# Designing a minibinder for a MarR-type protein

The target is an HTH marR-type domain-containing protein from Actinomycetes.

Target sequence: MVDTTPHPDGLLRFPTYVLGLLHKASHAEAGSSLRDHWVLVCLDEERDLSQQQLSDALRIDRSDVVRLIDGLESAGYVVRQRDSHDRRRYQLSITPAGRAQRKRVDRQIEQAQDRVLAALDPAEREQLHRLALKALGHPES

Starting binder: MTEAEKREQLLRESYWALEKIIERNASVVTPEVAREYFAFIDGNFDPELTSDETYDRLAAAFEVIFDDIEARQRAANQ

In silico complex, binder last:
Amino acid sequence: MVDTTPHPDGLLRFPTYVLGLLHKASHAEAGSSLRDHWVLVCLDEERDLSQQQLSDALRIDRSDVVRLIDGLESAGYVVRQRDSHDRRRYQLSITPAGRAQRKRVDRQIEQAQDRVLAALDPAEREQLHRLALKALGHPES
Amino acid sequence: MTEAEKREQLLRESYWALEKIIERNASVVTPEVAREYFAFIDGNFDPELTSDETYDRLAAAFEVIFDDIEARQRAANQ
Repeated sequence: MVDTTPHPDGLLRFPTYVLGLLHKASHAEAGSSLRDHWVLVCLDEERDLSQQQLSDALRIDRSDVVRLIDGLESAGYVVRQRDSHDRRRYQLSITPAGRAQRKRVDRQIEQAQDRVLAALDPAEREQLHRLALKALGHPES
Repeated sequence: MTEAEKREQLLRESYWALEKIIERNASVVTPEVAREYFAFIDGNFDPELTSDETYDRLAAAFEVIFDDIEARQRAANQ
């Protein structure tokens, strides 16, 4: 038996603490910046988002969003353009390279989840996902 | 070899590797797509001036190039 993560029993009684541990384990297994990926997913699904809209959607401080966007633009995954309806603001667009990168990281995250959730069968994984969405108030499908 | 000679060899190998990747994926990276791909990496991408069809072809090209690189790295590590 290998115990790589000592956790007090008093914290394990809280389901939200336990779910946080699963998220952290998945992040560690993925090996990629999850925040970069969150931004790319948002821009792939919603074109012409502002930095403030990203900050609100992802619940990340505006200054952190600015730093994430700077890095993604430097990597060629995102471009800034002036808003076609308000030239005083910038809109953000995912590039073709950014879309390809998003899909690559999708696969890395799925592989990491397979390792983290290895003790659960497919039905149990589906149930875990459905119950989490229900708790957050999101539709099942 | 000197460090400068090592860097020059790496650059030549990178261009050769990219050319080989494009040749292996010619069904997706057609000559037209390759021109658009090189225009993109040269900094000539404007999302307002790029059609949805061109955008999709470029994204597909980047996907196959990324997959090829990963497959080669996996094979080299075995």

All structures here are computed rather than measured, so every effect on binding is a prediction.

## The binder's third helix and other parts of the scaffold

Step 1. The L58I/E63L variant is expected to bind more weakly than the baseline, which is the starting design. Both changes lie in binder helix 3, where one moves a side-chain branch closer to the backbone and the other removes a negative charge. Neither design settles into a reliable position on the target, so contacts cannot explain the loss.

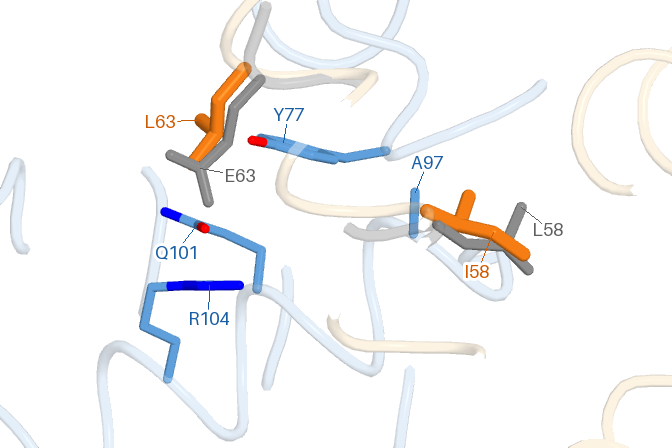
L58I/E63L near target Tyr77, Ala97, Gln101 and Arg104, with the old binder laid onto the new pose, old side chains in gray, new ones in orange and target residues in blue. Dashes in these pictures mark polar contacts in a single prediction; some don't hold up in repeat predictions, and the text doesn't count them.

Step 2. E48L/F66S is likely a setback. It makes a binder loop position hydrophobic while cutting an aromatic ring in helix 3 down to a small polar group. The docking stays uncertain, and the two effects cannot be separated.

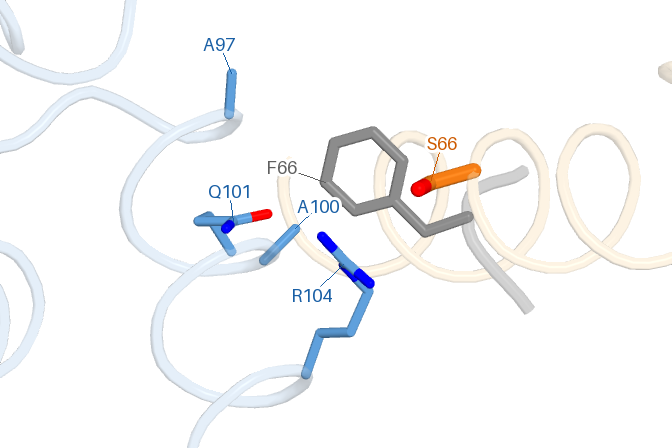
F66S with target Ala97, Ala100, Gln101 and Arg104.

Step 3. For F62Q, the model expects binding to fall. A flexible amide replaces the ring of binder Phe62 in helix 3. Lost hydrophobic surface may be the cost, though there are no trustworthy contacts to check this against.

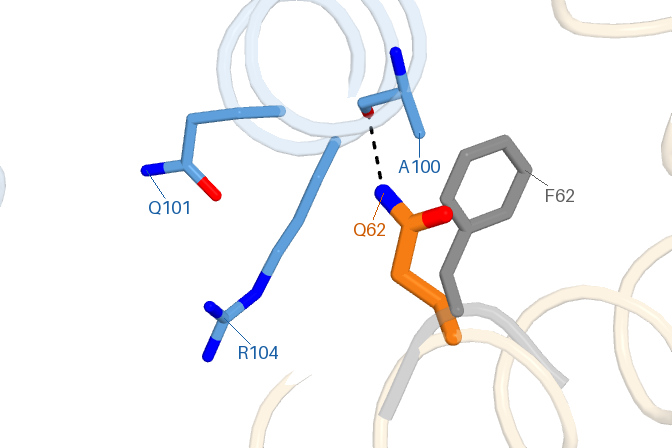
F62Q near target Ala100, Gln101 and Arg104, with the old binder laid onto the new pose.

Step 4. F62Y is predicted to leave a poorer binder than the baseline. The ring is kept and only a hydroxyl is added, so aromatic character alone seems insufficient here. The placement on the target is still unresolved.

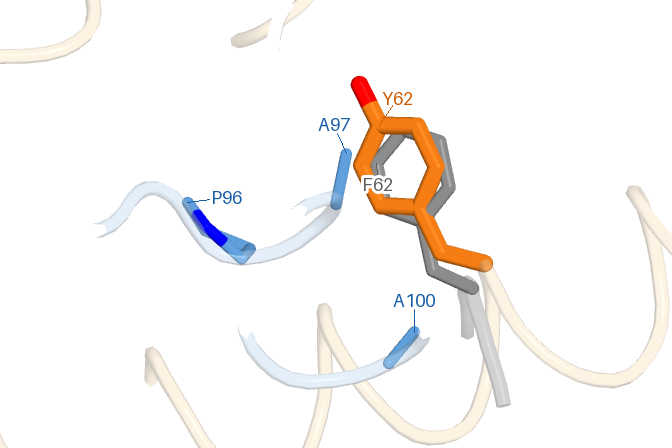
F62Y with target Pro96, Ala97 and Ala100.

Step 5. The W16Y/D42A variant is predicted to show weaker binding than the baseline. It shrinks an aromatic side chain in binder helix 1 and removes a carboxylate from helix 2. Without a dependable complex, neither change can be singled out.

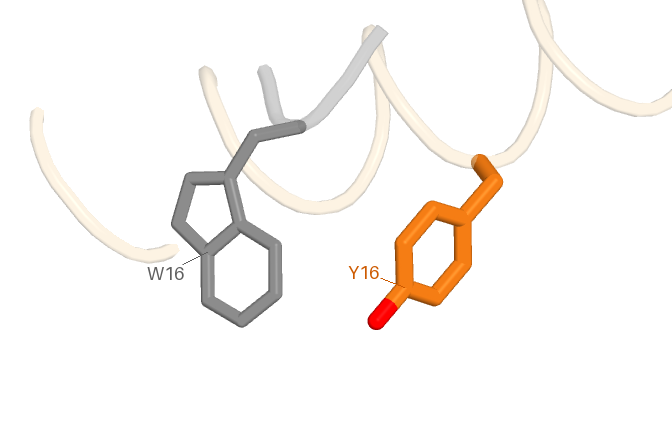
W16Y, with the old binder laid onto the new pose and no target residue close enough to draw.

Step 6. D52Y is likely a move backward. Binder Asp52, in helix 3, trades a small acidic group for a bulky neutral ring. That rules out a salt bridge from this position, but the models are too uncertain to show whether one is lost.

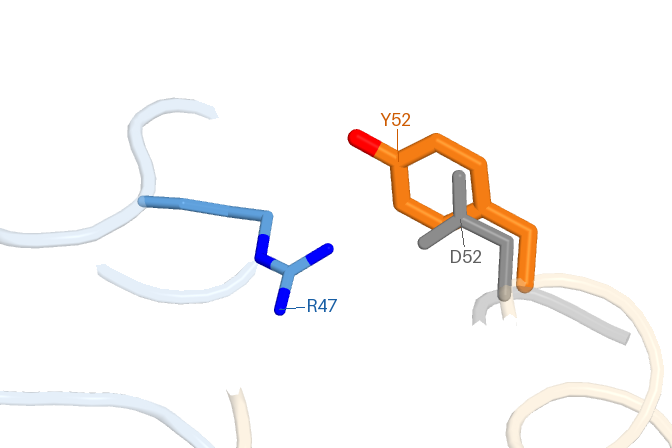
D52Y with target Arg47.

Step 7. With F62L/E70I, binding is expected to drop. Both positions in binder helix 3 become aliphatic, one giving up a ring and the other a charge. The swap does not produce a well-defined interface.

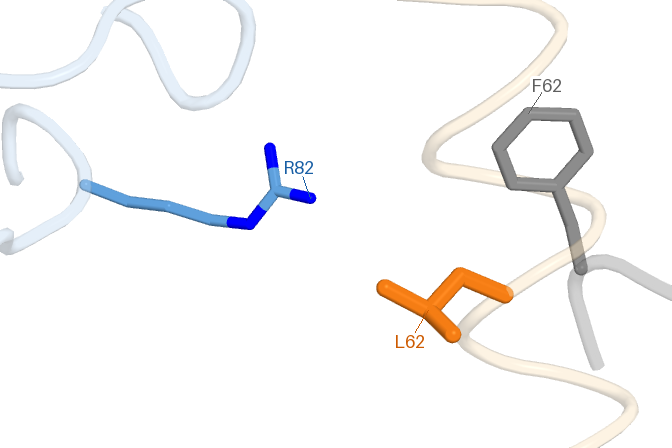
F62L near target Arg82, with the old binder laid onto the new pose.

Step 8. Against the baseline, F62I is predicted to give a poorer binder. Isoleucine is hydrophobic, yet it too falls short of phenylalanine. The docking remains unclear, but the series suggests that shape matters at binder position 62 as well as polarity.

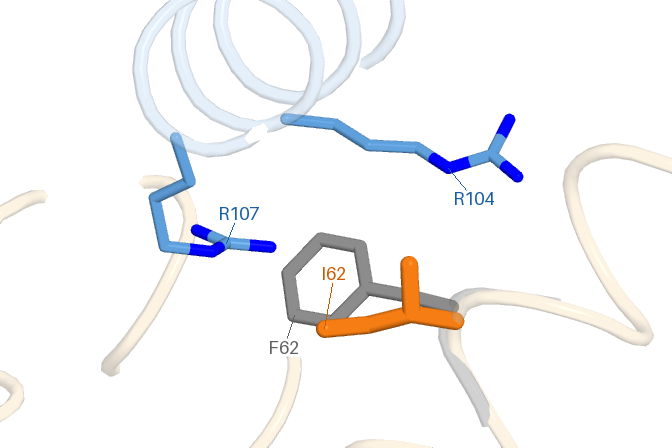
F62I near target Arg104 and Arg107, with the old binder laid onto the new pose.

Step 9. The E48D/E70Q variant is expected to bind less well than the baseline. It shortens the acid in the binder's loop and neutralizes Glu70 in helix 3. These are chemically mild changes, and no reliable contacts account for the result.

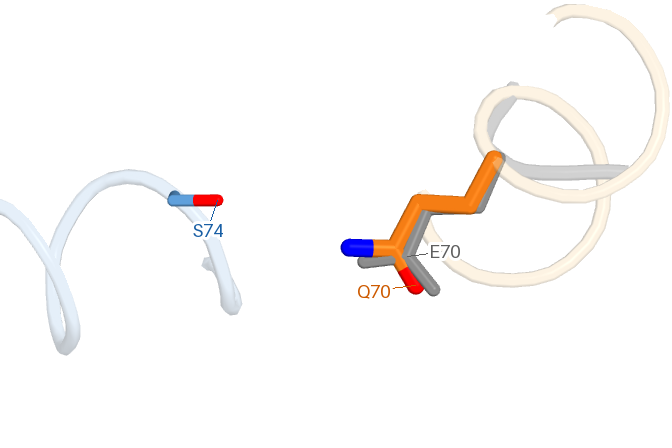
E70Q near target Ser74, with the old binder laid onto the new pose.

Step 10. F66L/D67F is likely a setback. In effect, it moves a phenyl ring one position along binder helix 3, which points it about 100 degrees around the helix. The binder still has no definite place on the target.

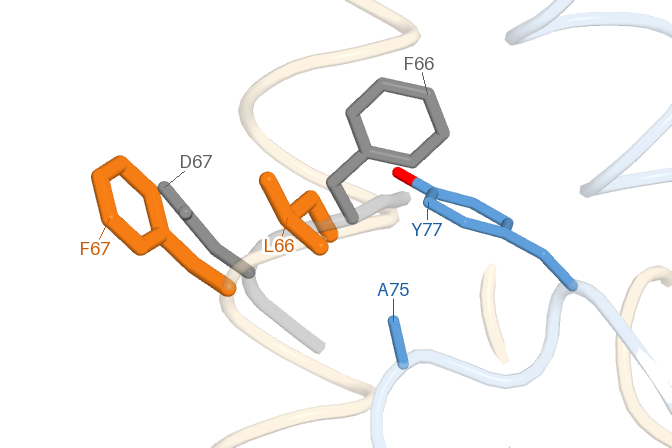
F66L/D67F near target Ala75 and Tyr77, with the old binder laid onto the new pose.

Step 11. For Y55M, the model expects binding to weaken. A flexible, sulfur-containing chain replaces the rigid ring of binder Tyr55 in helix 3. Losing the flat surface may matter, although the pose is too doubtful to say.

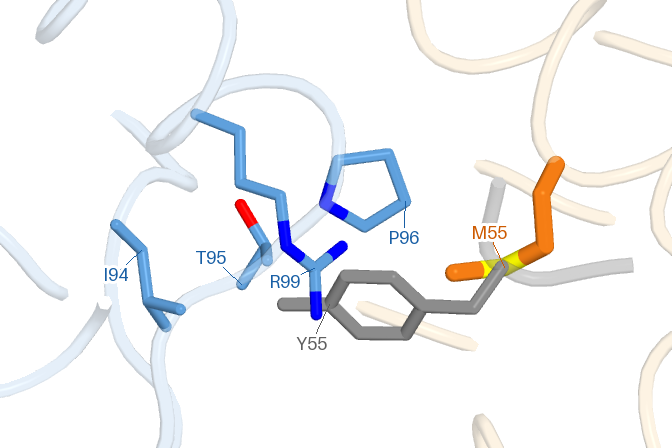
Y55M with target Ile94, Thr95, Pro96 and Arg99.

Step 12. F62R/E70Q is predicted to bind more poorly than the baseline. Both changes make binder helix 3 more positive, and no credible interface emerges. Every replacement of Phe62 so far, alone or paired, has fared worse, and the starting design remains the baseline.

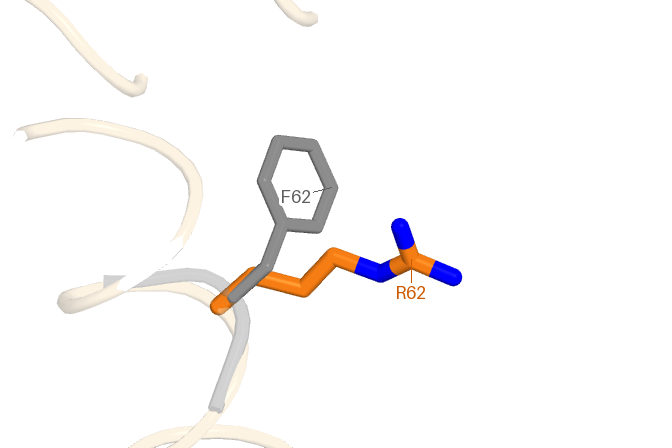
F62R, with the old binder laid onto the new pose and no target residue close enough to draw.

## Binder positions 15 and 55, and the second helix

Step 13. The Y15K/Y55F variant is predicted to show stronger binding than the baseline. Where the starting design has no reliable pose, this one docks in a defined way. Binder Phe55 lies against target Ile94, Thr95, Pro96 and Arg99, where a strand leads through a loop into a helix. Lys15, in binder helix 1, makes no lasting contact with the target.

A ring without a hydroxyl plausibly suits this patch, since isoleucine, proline and the carbon stem of arginine all offer nonpolar surface. Lys15 could still help indirectly, however, so the credit belongs to the pair. Both changes are carried forward as the new baseline.

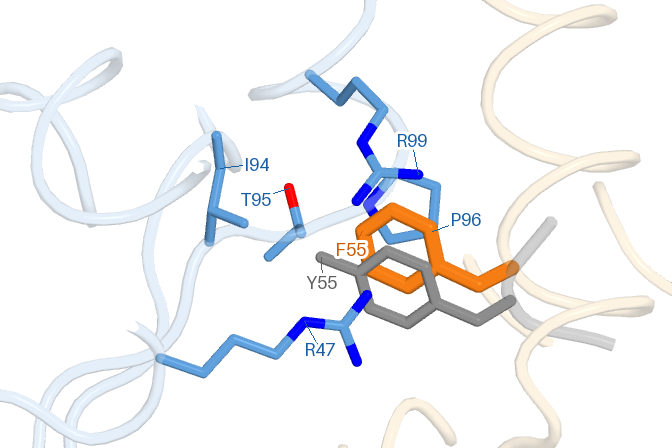
Y55F with target Arg47, Ile94, Thr95, Pro96 and Arg99.

Step 14. D42A is likely a large setback. Binder Asp42, in helix 2, has no persistent contact with the target, yet with alanine there the docking becomes unreliable again. The contacts do not explain this. The aspartate may support the binder's own structure, a reminder that a residue can matter without touching the target.

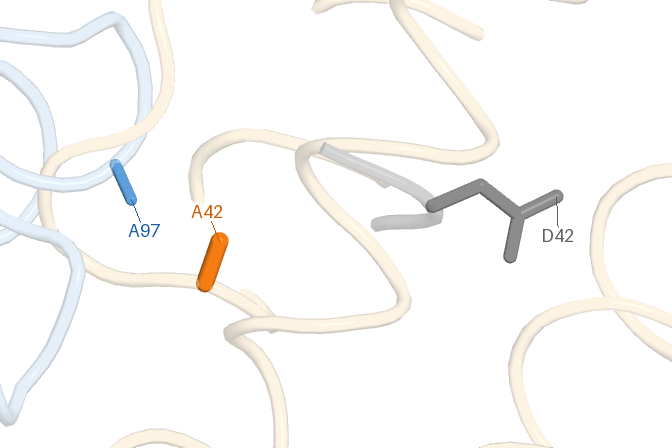
D42A near target Ala97, with the variant laid onto the earlier design's pose.

Step 15. For F40L, the model expects binding to fall. In the baseline, Phe40 of binder helix 2 rests against target Thr95, Pro96 and Ala97, whereas leucine only grazes Pro96. The smaller side chain probably cannot cover the start of this target helix as the ring does, so Phe40 stays.

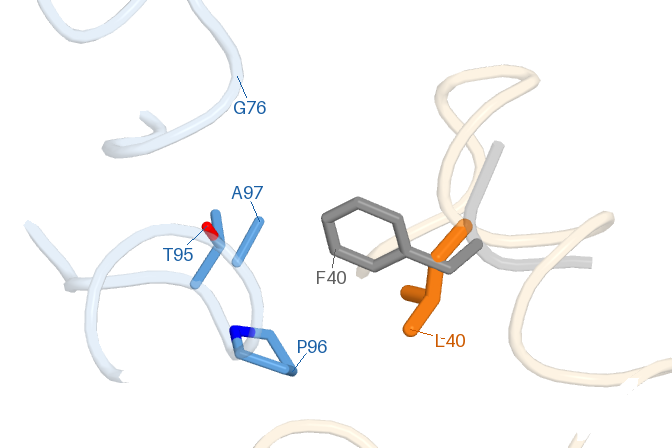
F40L with target Gly76, Thr95, Pro96 and Ala97.

## The surface around target Pro96 and Arg99

Step 16. F55M/A59S is predicted to leave binding about where the baseline has it. Binder Met55 keeps the contacts with target Pro96 and Arg99 but loses those that phenylalanine makes with Ile94 and Thr95. One turn along helix 3, binder Ala59 touches Pro96 and Arg99, while its serine replacement touches only Arg99.

An even result from a pair can mean either that both changes are harmless or that they cancel. The baseline is kept.

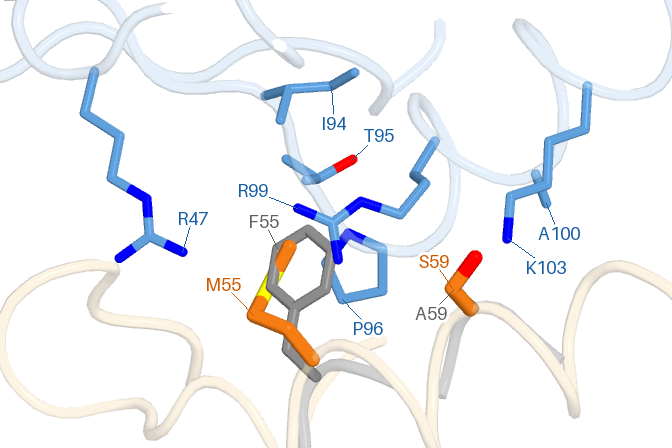
F55M/A59S with target Arg47, Ile94, Thr95, Pro96, Arg99, Ala100 and Lys103.

Step 17. The F40I/F55L variant is expected to bind far more weakly than the baseline. Both binder rings that flank target Thr95 and Pro96 give way to smaller, branched side chains, and the model can no longer place the binder with confidence. Thinning the cover on both sides of the proline is a plausible cause, though each change's share is unknown.

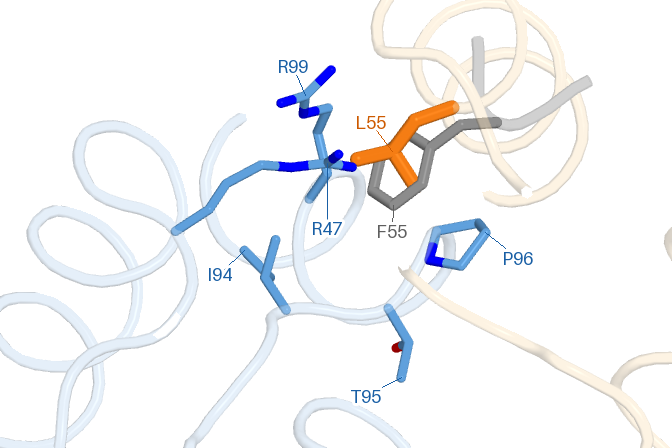
F55L with target Arg47, Ile94, Thr95, Pro96 and Arg99.

Step 18. A59S is likely a large improvement. Binder Ser59 keeps alanine's contacts with target Pro96 and Arg99 and adds hydrogen bonds to the backbone of Pro96 and Ala100. Serine is small enough for a close approach between helices, and its hydroxyl can engage backbone groups that a methyl cannot.

The pose also shifts. Binder helix 1 gains contacts, with Leu10 meeting target Pro96, Glu13 meeting Val79 and Trp16 meeting Glu73. Meanwhile, binder Phe40 leaves Thr95 and Pro96, and Phe45 leaves Val79. The gain may therefore reflect the new seating as well as the hydrogen bonds.

The same serine brings no net gain and no such bonds alongside Met55 in step 16, which suggests that it needs Phe55 to position it. A59S is carried forward.

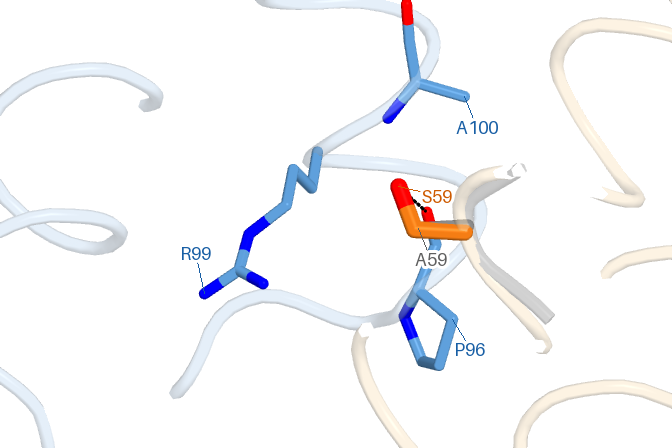
A59S with target Pro96, Arg99 and Ala100.

## The complete interface

The best design overall is Y15K/Y55F/A59S. It has a confidently modeled interface and is predicted to bind far better than the starting design.

Final binder: MTEAEKREQLLRESKWALEKIIERNASVVTPEVAREYFAFIDGNFDPELTSDETFDRLSAAFEVIFDDIEARQRAANQ

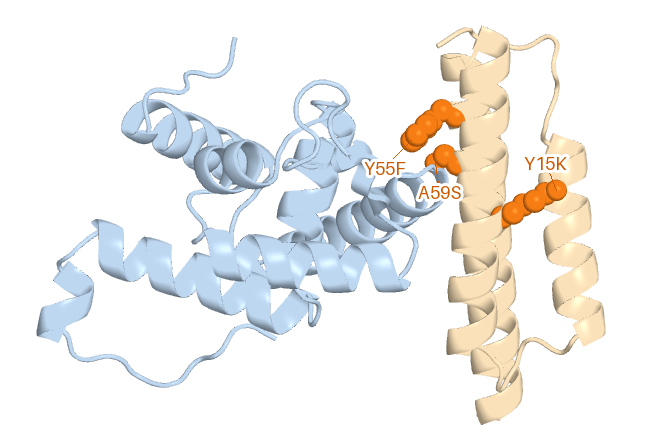
The final complex, with the target in pale blue, the binder in pale orange and side chains that differ from the start as orange spheres.

The predictions favor a binder that surrounds target Pro96 with nonpolar side chains and follows the helix that begins there. Binder Phe55 covers the patch from Ile94 to Arg99, while Leu10, Leu58 and Phe62 also meet the proline. Position 59 is best served by a small hydrogen-bonding serine, together with Phe55. Farther along, binder Phe66 lies against target Tyr77, Ala100, Gln101 and Arg104.

Around this core, the modeled interface pairs binder acids with the target's basic residues: Asp52 with Arg47, Asp56 with Arg99, Glu63 with Lys103 and Arg107, and Glu70 with Arg104. Binder helix 1 covers the neighboring patch, with Trp16 against target Glu73, Gly76 and Val79, and Arg24 hydrogen bonding to Tyr77 and the backbone of Ala75. These roles come from the final structure, as the early steps have no dependable pose in which to test them.

The predictions argue against replacing the rings at binder positions 40, 55 and 62, and against removing Asp42, although Phe40 and Asp42 are tested only before the pose shifts. More tentatively, they favor keeping Trp16, Phe66 and the acids that face the target's arginines and lysine.